# Fitting a nanobody to a charged, helical surface

How does a binder grip a surface where acidic and basic side chains lie among leucines and exposed backbone groups? Every polar group that it hides from water needs a new partner, and every nonpolar patch needs a matching shape. Our target, a bacterial MmcQ/YjbR family DNA-binding protein, poses this problem across several helices and their neighbouring loops.

Target sequence: MAEDGSPRANEELRARLERLAGGLPEAVVEAEQHSAFRVRKKTFGYYLDDHHGDGIVALCVKAAPGQQQALVGARPERYLVPAYLGAKGWVSLRLDLGAPDWAEVEELLLDSYRLVAPKTLAARVTGGPAGR

Starting nanobody (VHH) sequence: EVQLLESGGGLVQPGGSLRLSCAASGFTFEDYIMYWVRQAPGKGPEWVSTIMSGGGKTYYADSVKGRFTISRDNSKNTLYLQMNSLRAEDTAVYYCAKNGGYSGYGDFAYRGQGTLVTVSS

Predicted starting complex, target first:
Amino acid sequence: MAEDGSPRANEELRARLERLAGGLPEAVVEAEQHSAFRVRKKTFGYYLDDHHGDGIVALCVKAAPGQQQALVGARPERYLVPAYLGAKGWVSLRLDLGAPDWAEVEELLLDSYRLVAPKTLAARVTGGPAGR
Amino acid sequence: EVQLLESGGGLVQPGGSLRLSCAASGFTFEDYIMYWVRQAPGKGPEWVSTIMSGGGKTYYADSVKGRFTISRDNSKNTLYLQMNSLRAEDTAVYYCAKNGGYSGYGDFAYRGQGTLVTVSS
Repeated sequence: MAEDGSPRANEELRARLERLAGGLPEAVVEAEQHSAFRVRKKTFGYYLDDHHGDGIVALCVKAAPGQQQALVGARPERYLVPAYLGAKGWVSLRLDLGAPDWAEVEELLLDSYRLVAPKTLAARVTGGPAGR
Repeated sequence: EVQLLESGGGLVQPGGSLRLSCAASGFTFEDYIMYWVRQAPGKGPEWVSTIMSGGGKTYYADSVKGRFTISRDNSKNTLYLQMNSLRAEDTAVYYCAKNGGYSGYGDFAYRGQGTLVTVSS
């Protein structure tokens, strides 16, 4: 089995993340060295592999007001404030620390997507009270 | 090769019920958000419902909310739509899809051939 942070483990994580993010309405995955997840030319997420030369592999998403602080405060070993984007309310979830909780990853991507996407597209993934 | 095979359609009276199934193969079904879409005669495609990859979150168009239930069984690679309290306006060909880009016409390549639901009084 692949070790955490290994190139094969990272490729598998990245591929699953791209399938999940790319399945959101009109989502576009722009994958080069890193992946950017966009809707109508606005970014709602990044897959970043060792972007700062620190060995960290992360999913970076936009968070609702207060959510960045809540996530980092509750789980500082898994969540961190990214450079530049942190000031804009983005948060990073570490993916190099073992298999992530994929329900949690989905929730992060969905929440970010809803903050960025046009209302008509977001409606296809906007939960009513029974959606949880 | 990706395949989505819808079934369970038919003729039903208003107020009736049907359960649609979608058998999936050729891809890692459990990793994908899945959708139901319908297309009434002479109309464009209409998003009906969304279910997240783990099955824990579901979303519905206002026109079907409270009447339709989307579900999935990842162990069987199968998506379901339980349709209750059917109305004449629910008459359409129903498709399952593995992406949600329905305002873009090119996304039809990832849907099945569909199953016809006719609601007739």

All structures and binding outcomes here come from prediction, and none from measurement. Residues are numbered sequentially along each chain, without an antibody numbering scheme. Every substitution is in the binder, and each variant is compared with the parent sequence, meaning the best design so far.

## 1. D31->Q

If we introduce D31->Q, what we see is much looser predicted binding. In the parent, D31 of CDR1 lies against target R16 and R19 and forms salt bridges with both. With glutamine, no reliable binding pose emerges. An amide can form hydrogen bonds but cannot offset two positive charges, so the negative charge probably matters. We keep D31.

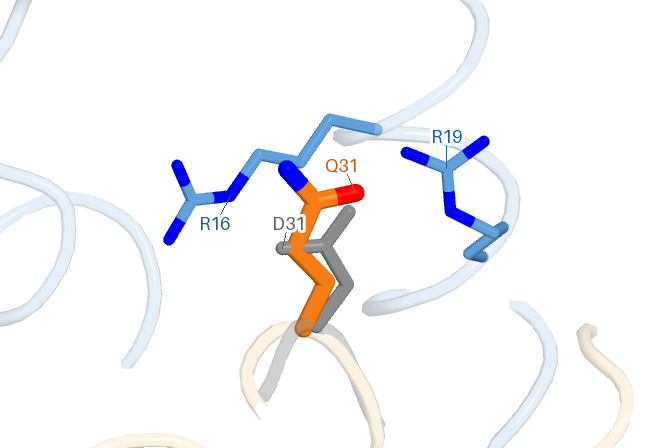
D31->Q near target R16 and R19, with the variant overlaid on the parent's pose; the old side chain is gray, the new one orange and target residues blue. The close-ups each come from a single predicted structure, whose polar contacts are dashed; a bond that most other predictions lack is treated as absent in the text.

## 2. T50->Q

The way I see it, T50->Q is a large loss for predicted binding. T50 in CDR2 hydrogen-bonds to the backbone of target R124, whereas the variant cannot be placed with confidence. Glutamine is also polar, but it may be too long for a partner held so close.

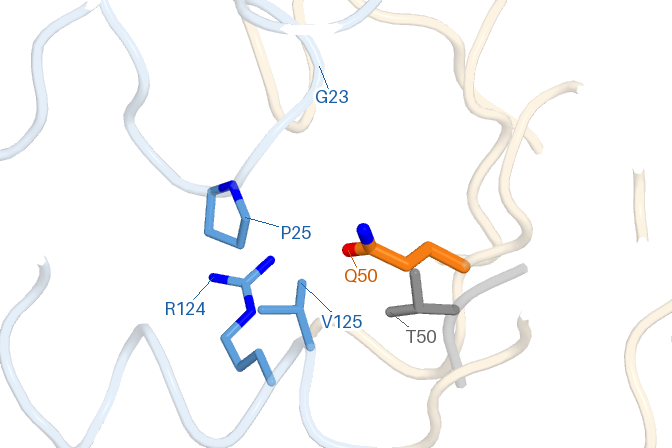
T50->Q with target G23, P25, R124 and V125.

## 3. G55->T

In terms of predicted binding, G55->T is an improvement over the parent sequence. G55 in CDR2 has no consistent contact with the target. Threonine rests against target A103, E106 and E107, and hydrogen-bonds to E106 through both backbone and side chain.

The neighbours adjust: binder G54 gains a backbone hydrogen bond to E106, while binder S53 loses its bonds to that residue. The added packing and rearranged bonding apparently outweigh this loss. T55 is carried forward.

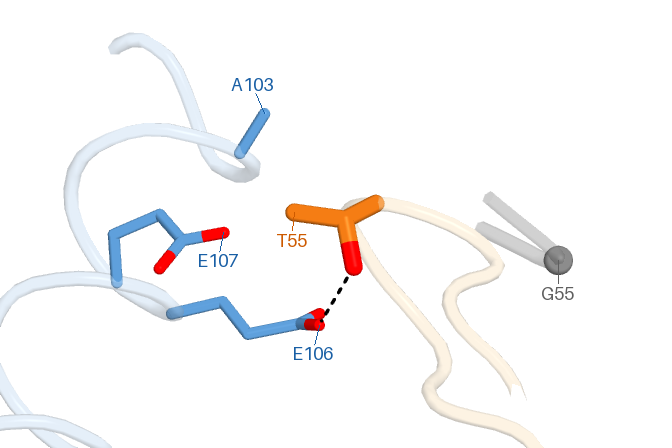
G55->T with target A103, E106 and E107, the parent overlaid on the variant's pose.

## 4. T50->W

For T50->W, the computed call is binding much weaker than the parent's. Threonine's hydrogen bond to the target R124 backbone gives way to a complex with no dependable pose. The bulky indole probably does not fit where a small hydroxyl-bearing side chain does.

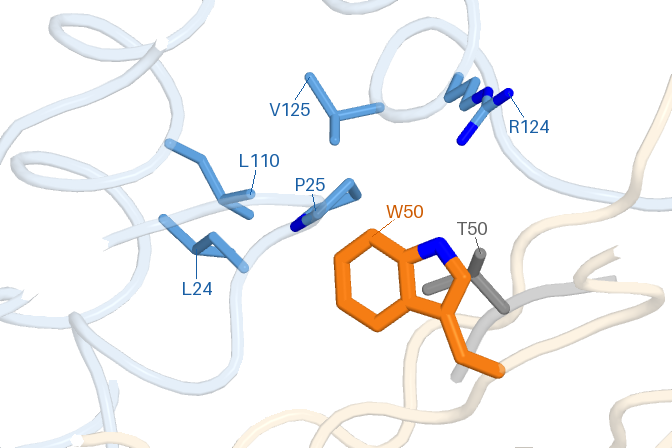
T50->W with target L24, P25, L110, R124 and V125.

## 5. Y59->W

Introduce Y59->W, and modelled binding becomes far looser. In the current parent, Y59 of CDR2 hydrogen-bonds to target R114 and lies along R124, V125, T126 and G127. Tryptophan keeps the last three contacts and bonds to the V125 backbone, but gives up both arginines.

Elsewhere, binder D107 is no longer close to the like charge of target E26, yet this does not rescue the variant. Tyrosine's hydroxyl and narrower ring seem to suit this site better.

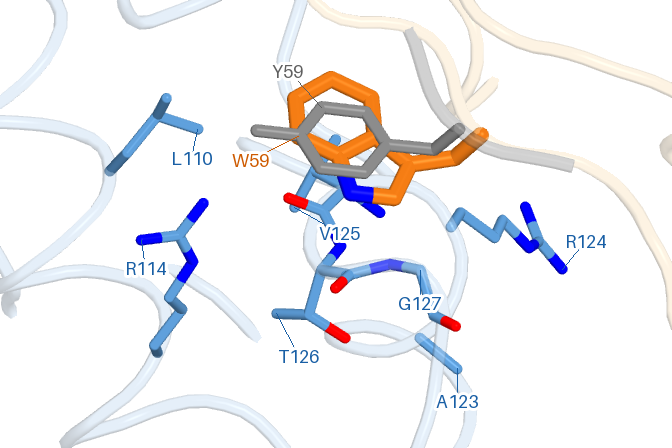
Y59->W with target L110, R114 and the stretch from A123 to G127.

## 6. Y32->S

As I read the prediction, Y32->S is a heavy loss for binding. Y32 in CDR1 leans on target R19, and the serine variant has no trustworthy pose. An aromatic ring offers arginine a broad face to lie against, which serine's hydroxyl presumably cannot replace.

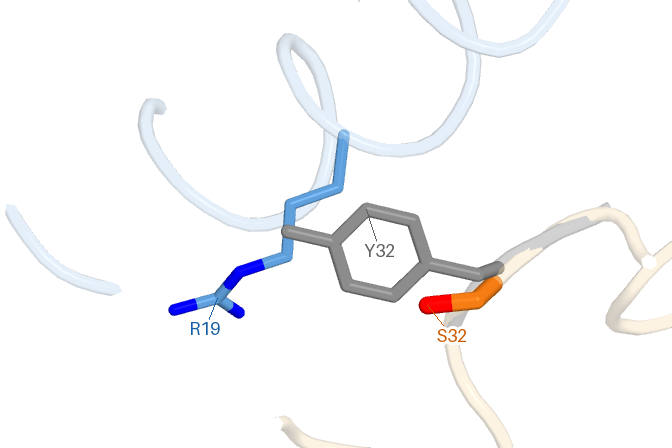
Y32->S beside target R19, the variant overlaid on the parent's pose.

## 7. D107->P

In terms of computed binding, D107->P is a long step backward from the parent sequence. Binder D107 in CDR3 has mixed surroundings: it forms a salt bridge with target R124 but also touches the negatively charged target E26. The proline variant yields no convincing complex. Proline removes the charge and restricts the backbone, and we cannot tell which change this parent tolerates poorly.

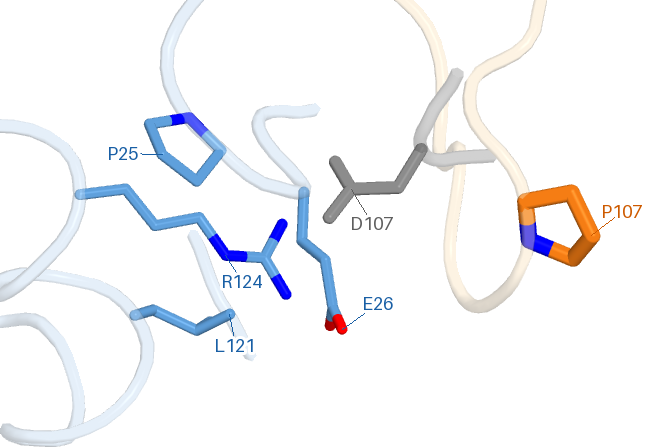
D107->P with target P25, E26, L121 and R124, the variant overlaid on the parent's pose.

## 8. G54->I

For G54->I, the prediction is improved binding relative to the parent. G54 in CDR2 offers only a backbone hydrogen bond to target E106. Isoleucine preserves it and adds packing against target L20, W102, A103 and E106. The likely benefit is that a largely nonpolar patch is covered at no cost to the existing bond. I54 joins T55 in the parent sequence.

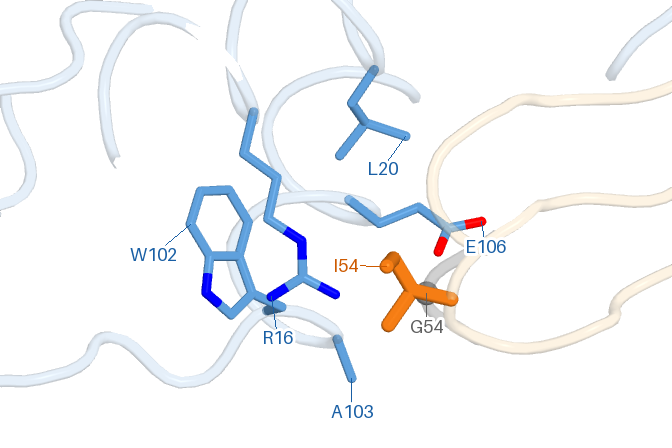
G54->I with target R16, L20, W102, A103 and E106.

## 9. T50->Y

If we introduce T50->Y, we can expect far looser binding. The parent's threonine bonds to the target R124 backbone, while the tyrosine variant has no well-defined pose. Tyrosine does carry a hydroxyl, but at the far end of a rigid ring, where it probably cannot serve the same purpose.

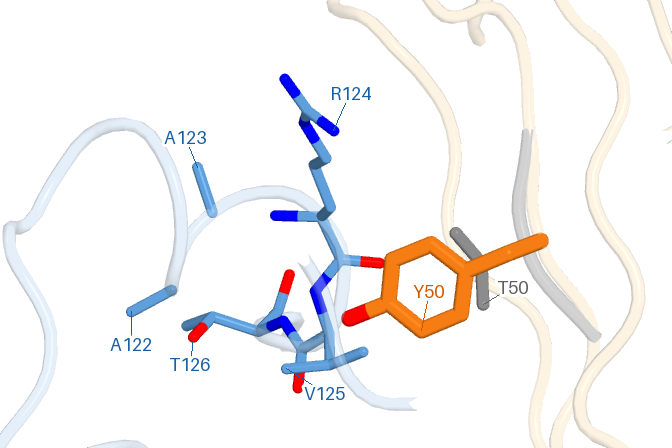
T50->Y with target A122 through T126, the variant overlaid on the parent's pose.

## 10. Y35->M

To my eye, Y35->M is a loss for predicted binding. Y35 in CDR1 hydrogen-bonds to the backbone of target G23. Methionine has no hydroxyl to donate that bond and finds no lasting contact.

In CDR2, S53 regains its bonds to target E106, and T55 shifts its packing from target E106 to E107. These changes apparently fail to make up for the missing tyrosine.

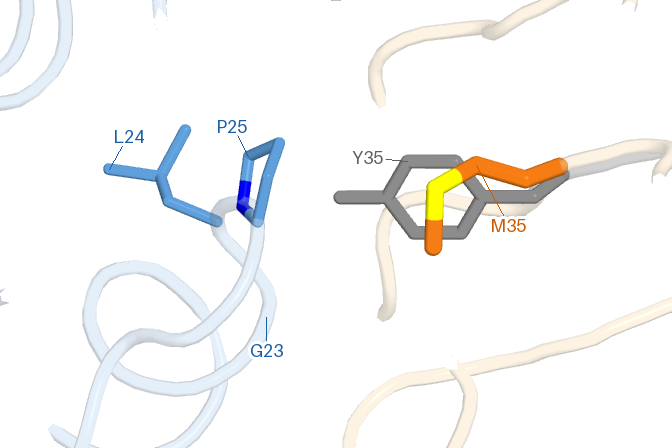
Y35->M with target G23, L24 and P25.

## 11. G101->F

In terms of modelled binding, G101->F is a step backward from the parent. G101 in CDR3 makes a backbone-to-backbone hydrogen bond with V29, in a target strand. Phenylalanine makes no stable contact, and other packing disappears too: binder Y102, D107 and F108 lose theirs with target V29, E26 and R124, respectively. Glycine may permit a loop shape that phenylalanine disfavors.

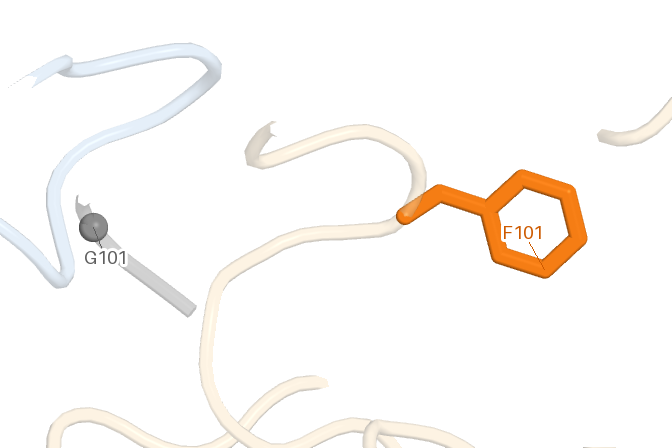
G101->F, with the parent overlaid on the variant's pose and no target residue near enough to draw.

## 12. N99->L

The call for N99->L is greatly weakened predicted binding. N99 in CDR3 touches target G23 and hydrogen-bonds to the L24 backbone. Leucine, similar in size, contacts target G23 and P25 but cannot make that bond. It may leave a polar backbone group covered and without a partner.

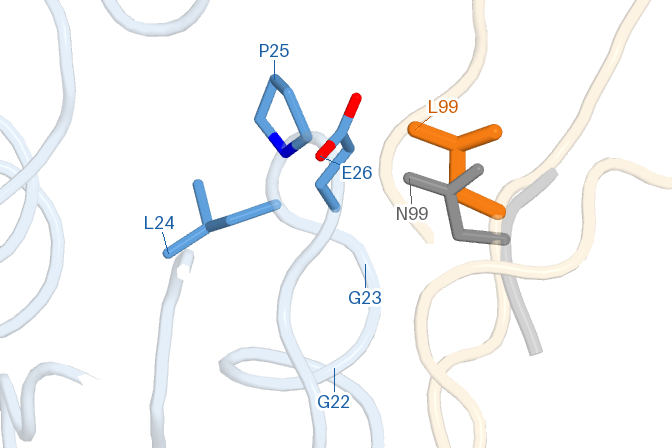
N99->L with target G22 through E26.

## 13. T50->F

With T50->F, what we see in the model is much looser binding. The hydrogen bond to the target R124 backbone is gone, and the binder adopts a different pose, with F50 against target Q67, A70 and L71. Glutamine, tryptophan, tyrosine and phenylalanine are all larger than threonine, which suggests limited room, although these variants do not separate crowding from loss of the bond.

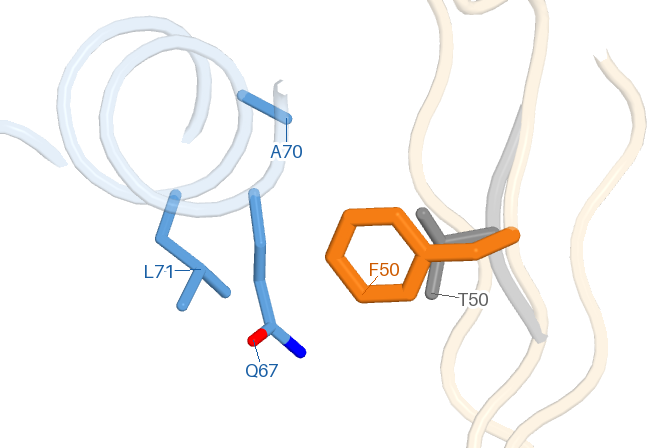
T50->F with target Q67, A70 and L71, the parent overlaid on the variant's pose.

## 14. S53->A

The way I see it, S53->A is a gain for predicted binding. In this parent, S53 of CDR2 only grazes target L20 and E106, whereas alanine makes a backbone hydrogen bond to E106. Meanwhile, binder T55 loses its packing against E106, and binder D107 its packing against target E26.

Removing an underused hydroxyl may let the backbone settle more favorably around the glutamate. A53 is carried forward with I54 and T55.

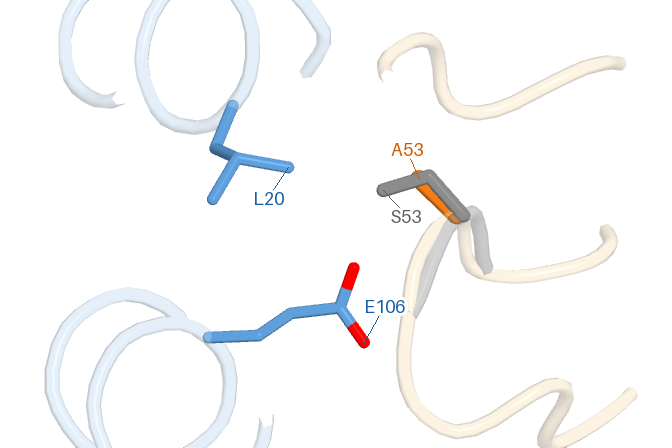
S53->A with target L20 and E106.

## 15. D107->P

In terms of predicted binding, D107->P is now neither a clear gain nor a clear loss. Binder D107 gives up both its salt bridge to target R124 and its repulsion from target E26. Proline rests against E26, and binder N99 gains hydrogen bonds to the backbone of target G22 and A27. These effects may roughly cancel, and the parent keeps D107.

The same substitution is very costly in variant 7, whose parent lacks I54 and A53. Together, those residues may steady the complex enough to tolerate it.

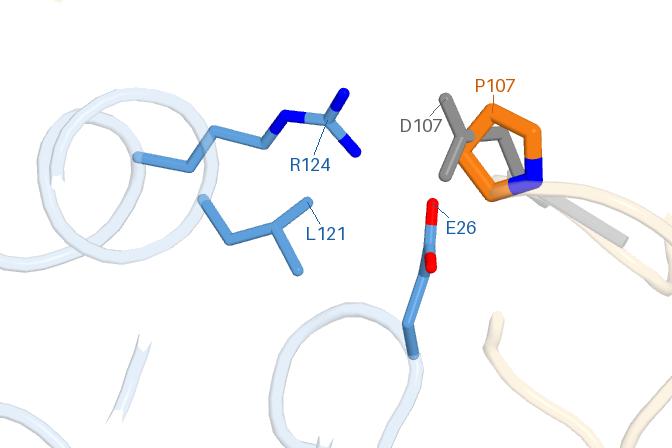
D107->P with target E26, L121 and R124.

## 16. K57->P

For K57->P, the computed call is binding far weaker than the parent's. K57 in CDR2 forms a salt bridge with target E107, while proline has no persistent contact. The lost charge pair is a plausible cause, and proline may also strain the backbone. We keep K57.

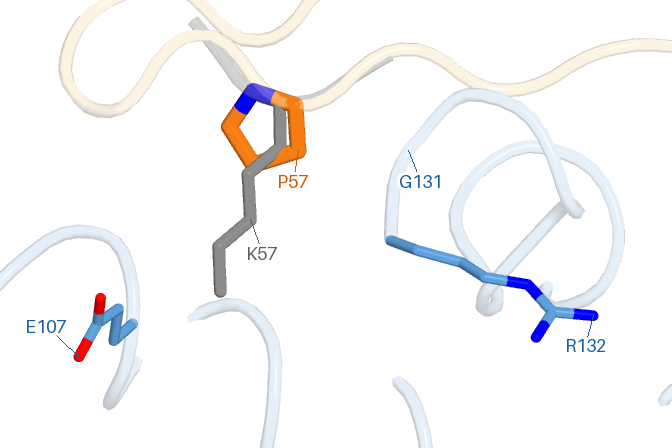
K57->P with target E107, G131 and R132.

## What this target wants from a binder

The best design overall is variant 14, carrying S53->A/G54->I/G55->T. It is predicted to bind far better than the start, and its interface is modelled with confidence.

Final sequence: EVQLLESGGGLVQPGGSLRLSCAASGFTFEDYIMYWVRQAPGKGPEWVSTIMAITGKTYYADSVKGRFTISRDNSKNTLYLQMNSLRAEDTAVYYCAKNGGYSGYGDFAYRGQGTLVTVSS

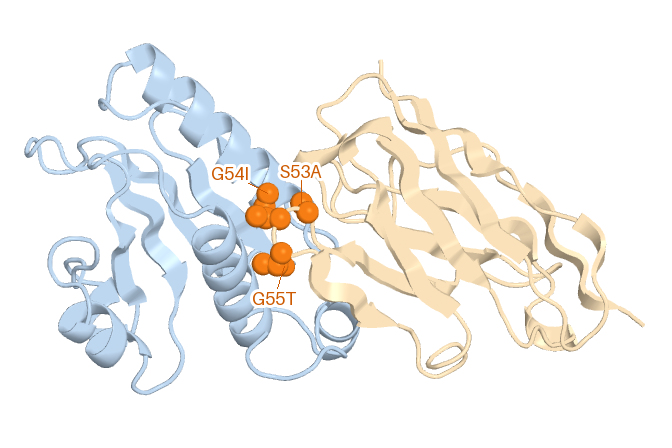
The final complex, with the target pale blue, the binder pale orange and the side chains of S53->A/G54->I/G55->T as orange spheres.

The predictions favor a CDR2 that gathers hydrogen bonds around target E106: a small alanine at 53, a branched hydrophobic residue at 54 reaching target L20 and W102, and threonine at 55. They also favor complementary charges, with binder D31 facing target R16 and R19, and binder K57 facing target E107. Aromatic binder residues meet arginines, Y32 by packing against target R19 and Y59 by bonding to target R114.

Exposed target backbone appears to call for polar side chains of suitable reach, namely binder Y35, T50 and N99. The predictions argue against larger residues at 50, nonpolar replacements at 35 or 99, tryptophan at 59, proline at 57 and bulk in place of G101. Proline at binder position 107 brings no predicted gain, and its cost depends on the surrounding sequence.